# Refining a minibinder against tyrosyl-tRNA synthase

The starting design is a 94-residue minibinder that lays its second helix across strands and adjoining loops of tyrosyl-tRNA synthase from Mycobacteriales.

Target sequence: MRETTVAELKPGSPDGIVDLLVASGLSASKGAARRTIHEGGVSVNNIRVDNEEWVPQSSDFLHGRWLVLRRGKRSIAGVERIG

Starting design: MPKKEIKKLKKGIRKQYRRVKRLGLEDDPEIKDLAEKVDFYIYLLELMEDNGIDPEAIKKALKVGKKQLKKLKKRVAAQEKKKKGKKKGKKKKR

Along that helix, binder Phe40, Tyr41, Tyr43, Leu44, Leu47 and Met48 cover a largely hydrophobic target surface formed by Val6, Leu62, Trp66, Val68 and Ile76. At one end, binder Asp33, Glu36 and Lys37 lie near target Arg65; at the other, binder Asn51 hydrogen-bonds to target Arg70.

All structures and binding effects here are model predictions, and experiments might show otherwise. Each candidate is compared with the template, the best design up to that point.

## 1. E36D

Binder Glu36 rests against target His63 and Trp66 and forms a salt bridge with Arg65. If it is shortened to aspartate, binding is predicted to be comparable, so the template stays. Asp36 gives up the bridge but keeps the packing and hydrogen-bonds to His63, which may compensate.

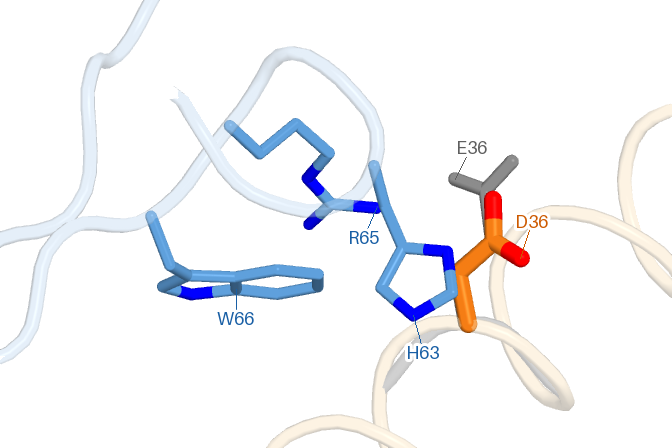
E36D beside target His63, Arg65 and Trp66, with the old side chain in gray, the new one in orange and target residues in blue. These views use one predicted model apiece and draw its polar contacts as dashes; some don't hold up in repeat predictions, and the text doesn't count them.

## 2. E36G

Glycine removes the same side chain from target His63, Arg65 and Trp66 altogether. Relative to the template, E36G is predicted to bind worse. No reliable pose emerges; lost contacts and glycine's tendency to loosen helices could both contribute.

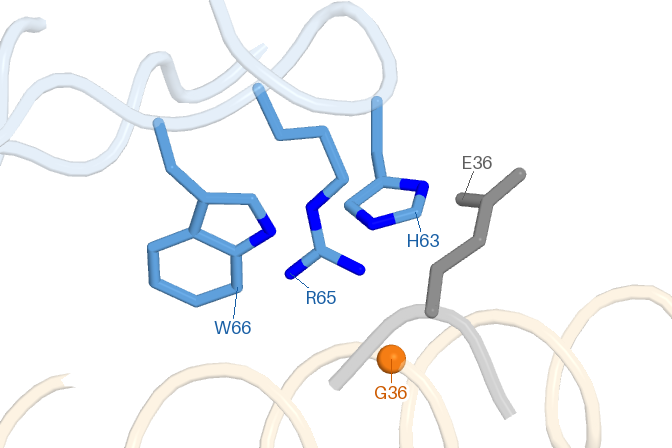
E36G with target His63, Arg65 and Trp66.

## 3. D33Y

Binder Asp33 forms a salt bridge with target Arg65. With tyrosine there, predicted binding is stronger, and D33Y becomes the template. Tyr33 lies against target Arg65 and Trp66 and hydrogen-bonds to Glu80, a combination that plausibly suits a ring with a polar tip. Nearby, binder Lys37 pairs with Glu80 and escapes the like charge of Arg65, while binder Glu36 loses its salt bridge.

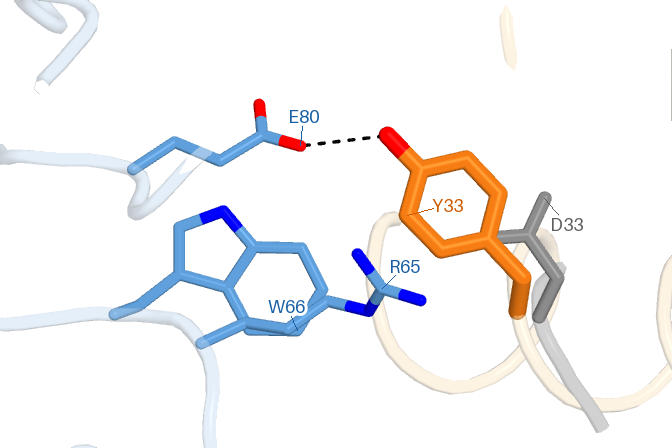
D33Y with target Arg65, Trp66 and Glu80.

## 4. K37A

Binder Lys37 now leans on target Trp66 and pairs with Glu80. The alanine variant is expected to bind more weakly than the template. Ala37 still touches Trp66, but the loss of lysine's reach and charge may outweigh new contacts elsewhere with target Glu3 and Thr4.

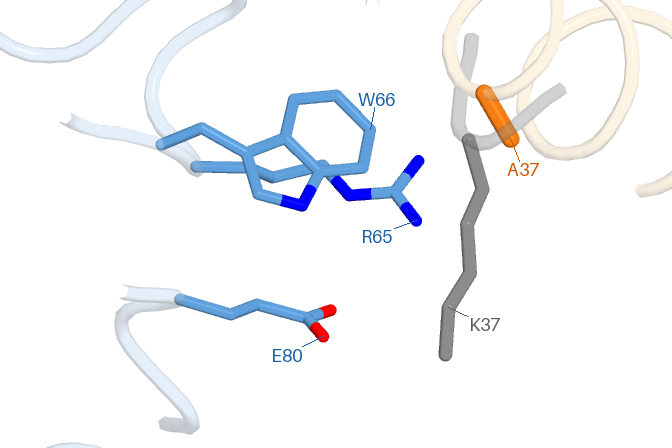
K37A with target Arg65, Trp66 and Glu80.

## 5. F40D

Binder Phe40 sits among target Leu62, Trp66, Leu67 and Val68. The predicted outcome of F40D is a large loss in binding. The candidate cannot be placed with confidence, probably because a small charged group neither fills nor suits this hydrophobic site.

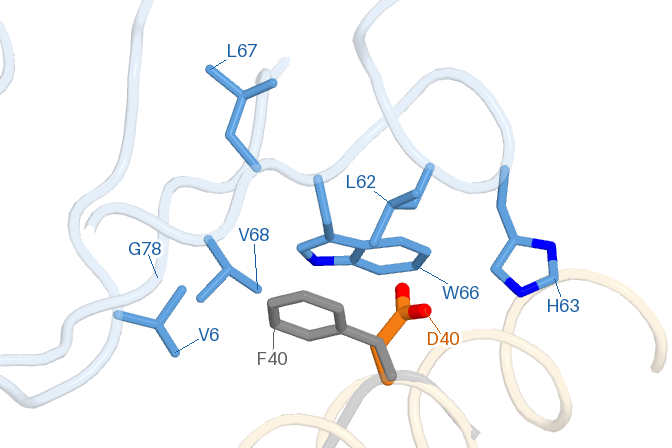
F40D laid onto the template's pose, with target Val6, Leu62, His63, Trp66, Leu67, Val68 and Gly78.

## 6. A61F

Binder Ala61, on the third helix, only grazes target Thr5. If it becomes phenylalanine, binding is expected to be poorer. Phe61 reaches target Thr4, but binder Lys37 loses its salt bridge and Phe40 leaves target Leu62 and Leu67. Bulk at this edge may nudge the main interface.

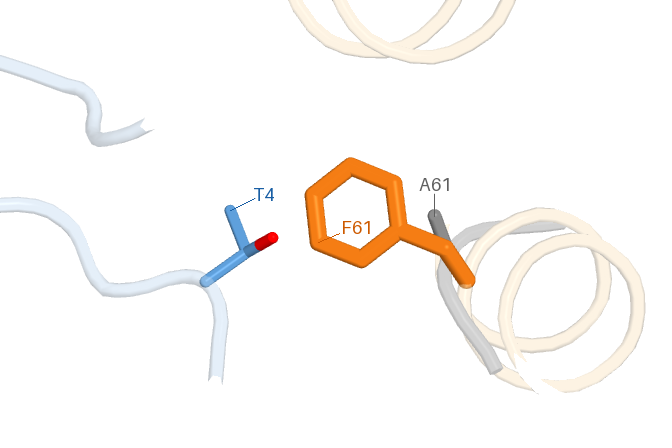
A61F near target Thr4, with the old binder laid onto the new pose.

## 7. F40K

Lysine replaces the binder ring that contacts target Leu62, Trp66, Leu67 and Val68. Relative to the template, F40K is predicted to bind far worse. Again the pose is uncertain. With both charges faring badly, the site appears to need nonpolar bulk.

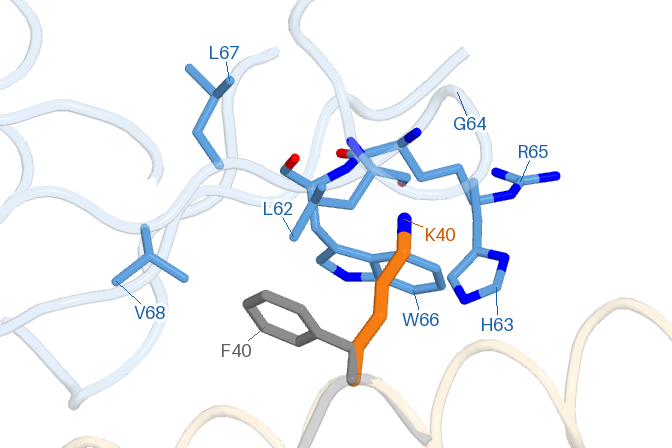
F40K laid onto the template's pose, with target Leu62 through Val68.

## 8. Y41L

Binder Tyr41 rests on target Val6. With leucine there, predicted binding is equivalent, and the template stays. Leu41 only brushes Val6, while binder Phe40 gains contact with target Gly78. The tyrosine ring seems to contribute little.

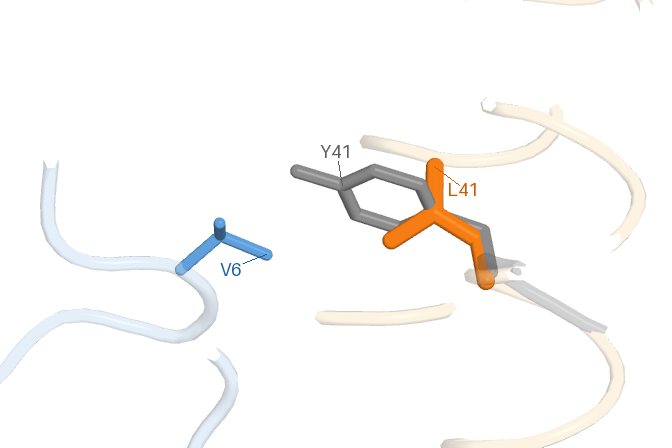
Y41L with target Val6.

## 9. K37R

Arginine preserves the charge of binder Lys37, which contacts target Trp66 and pairs with Glu80. This variant is expected to bind more weakly than the template. Arg37 keeps both interactions, so the contacts do not explain the loss.

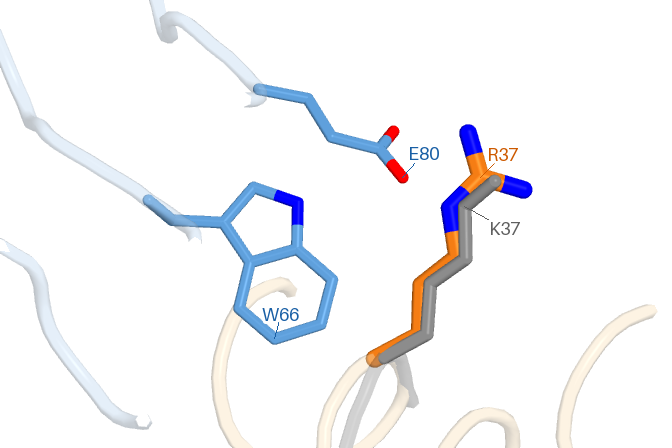
K37R with target Trp66 and Glu80.

## 10. L47T

Binder Leu47 touches target Ile76 in the current template. The predicted outcome of L47T is an improvement, and the mutation is carried forward with D33Y. Thr47 contacts target Val68 instead. Binder Phe40 trades target Leu62 and Leu67 for Val6, and binder Lys37 loses its salt bridge. A smaller side chain may let the helix settle differently, though the contacts offer no clear explanation.

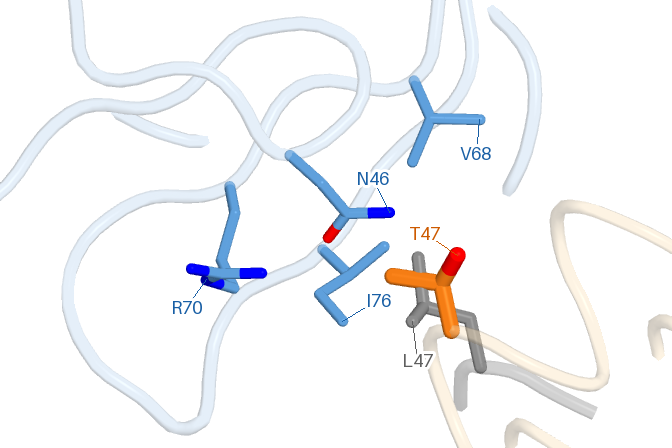
L47T with target Asn46, Val68, Arg70 and Ile76.

## 11. F40V

Binder Phe40 now spans target Val6, Trp66 and Val68. If valine takes its place, binding is predicted to be far poorer. Val40 reaches only Trp66, and scattered gains elsewhere do not make up for it. Hydrophobicity alone seems insufficient.

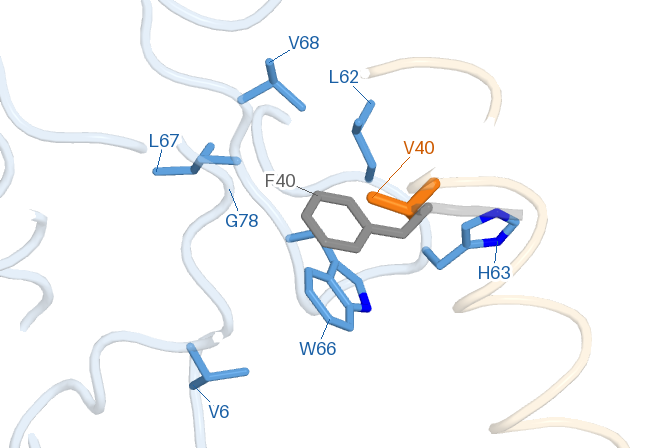
F40V with target Val6, Leu62, His63, Trp66, Leu67, Val68 and Gly78.

## 12. E36L

Binder Glu36 still lies against target His63 and Trp66. Relative to the template, E36L is expected to bind worse. Leu36 keeps both contacts, and binder Phe40 even gains some. Since aspartate was tolerated, a polar group may be preferred beside His63.

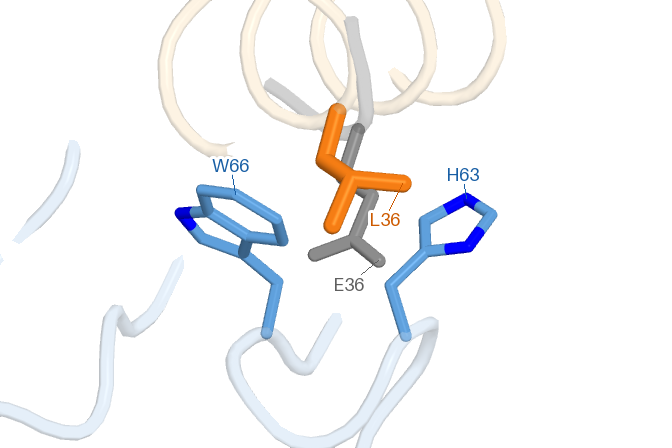
E36L with target His63 and Trp66.

## 13. L44F

Binder Leu44 touches target Val68. With phenylalanine there, predicted binding is stronger, and L44F joins D33Y/L47T in the template. Phe44 spreads over target Val6, Val68, Ile76, Ala77 and Gly78, while binder Thr47 gains contact with Ile76. The small alanine and glycine probably leave room for a ring to cover surface that leucine could not reach.

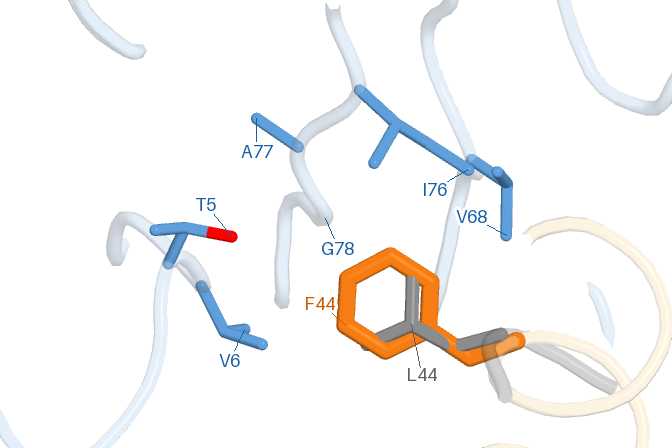
L44F with target Thr5, Val6, Val68, Ile76, Ala77 and Gly78.

## 14. K37E

Binder Lys37, now contacting only target Trp66, has its charge reversed. This variant is expected to bind far more weakly than the template. Glu37 forms a salt bridge with target Arg65, but binder Tyr33 loses its Trp66 contact and its hydrogen bond to Glu80, and binder Phe40 leaves target Val68. Repulsion from Glu80 may be disturbing the arrangement.

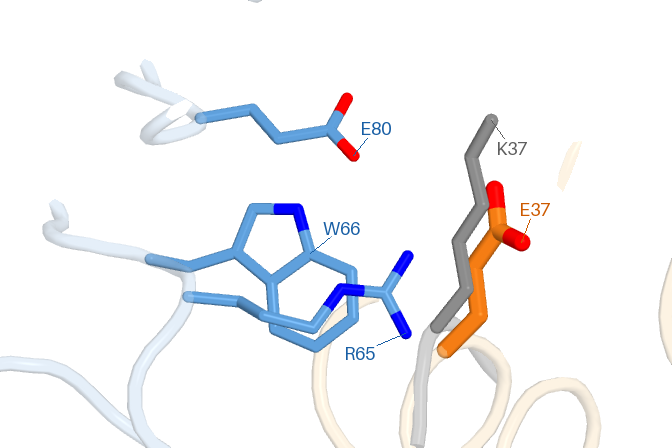
K37E with target Arg65, Trp66 and Glu80.

## 15. Y33H

Binder Tyr33 lies against target Arg65, Trp66 and Glu80, hydrogen-bonding to the last. The predicted outcome of Y33H is a loss. His33 retains only Arg65, suggesting that the smaller ring lacks the necessary reach.

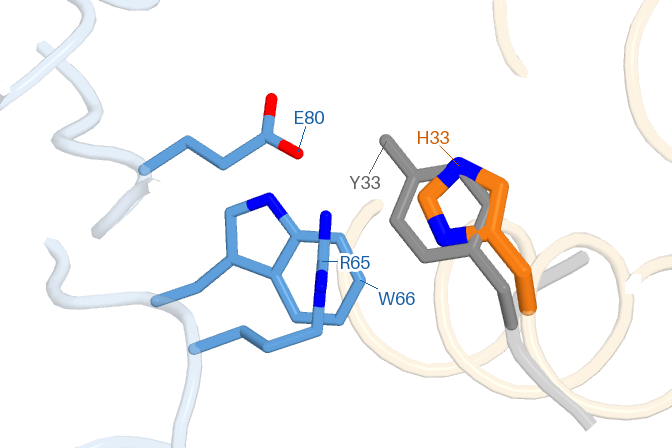
Y33H with target Arg65, Trp66 and Glu80.

## 16. F40L

Leucine offers another large nonpolar side chain where binder Phe40 meets target Val6, Trp66 and Val68. If F40L is made, binding is expected to be far poorer. No dependable pose is found. Together with the other substitutions here, this points to a need for the ring's size and flat shape.

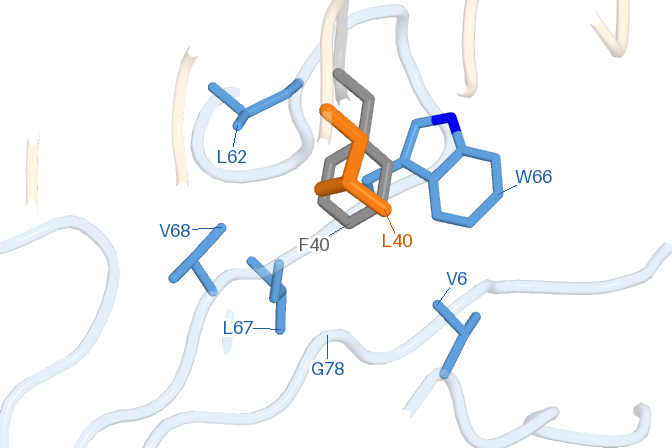
F40L with target Val6, Leu62, Trp66, Leu67, Val68 and Gly78.

## 17. E36Q

Glutamine removes the charge from binder Glu36, which contacts target His63 and Trp66. Relative to the template, E36Q is predicted to bind about the same, so glutamate stays. Gln36 keeps both contacts, suggesting that polarity matters more here than charge.

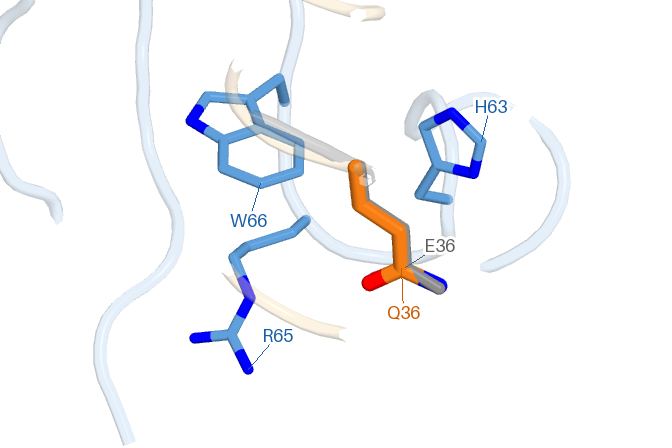
E36Q with target His63, Arg65 and Trp66.

## The resulting design

The best design overall is D33Y/L44F/L47T. It is predicted to bind far better than the starting design, with a confidently modelled interface.

Final sequence: MPKKEIKKLKKGIRKQYRRVKRLGLEDDPEIKYLAEKVDFYIYFLETMEDNGIDPEAIKKALKVGKKQLKKLKKRVAAQEKKKKGKKKGKKKKR

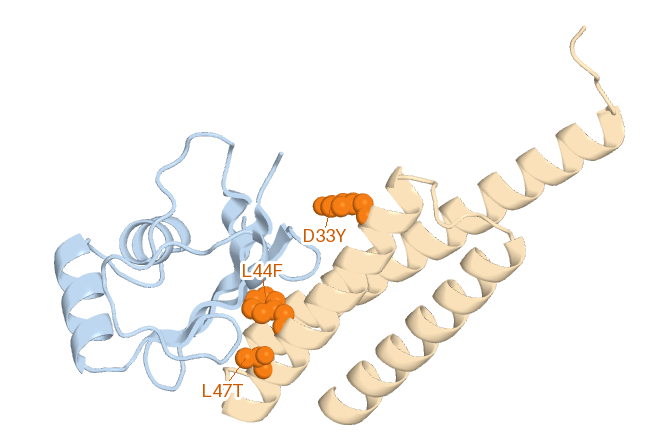
The final complex, with the target in pale blue, the binder in pale orange and side chains that differ from the start as orange spheres.

## What this target wants from a binder

The predictions favor an aromatic core on the binder's second helix. Phe40 covers target Val6, Trp66 and Val68, and Phe44 extends that coverage over Ile76, Ala77 and Gly78. At binder position 47, threonine is preferred to leucine.

Toward one end, they favor tyrosine at binder position 33, long enough to lie along target Arg65 and Trp66 and hydrogen-bond to Glu80. Position 36 accepts the polar glutamate, aspartate or glutamine, position 37 does best with lysine, and position 41 takes tyrosine or leucine. Binder Asp39, Tyr43, Met48, Asn51, Gly52 and Ile53 complete the modelled interface, but their preferences are untested.

Above all, the predictions disfavor charged or aliphatic replacements for Phe40 and a negative charge at position 37. Lesser losses come with aspartate or histidine at 33, glycine or leucine at 36, alanine or arginine at 37, and phenylalanine at 61. A new salt bridge or an extra contact is no guarantee of better predicted binding, particularly when it unsettles the aromatic side chains around it.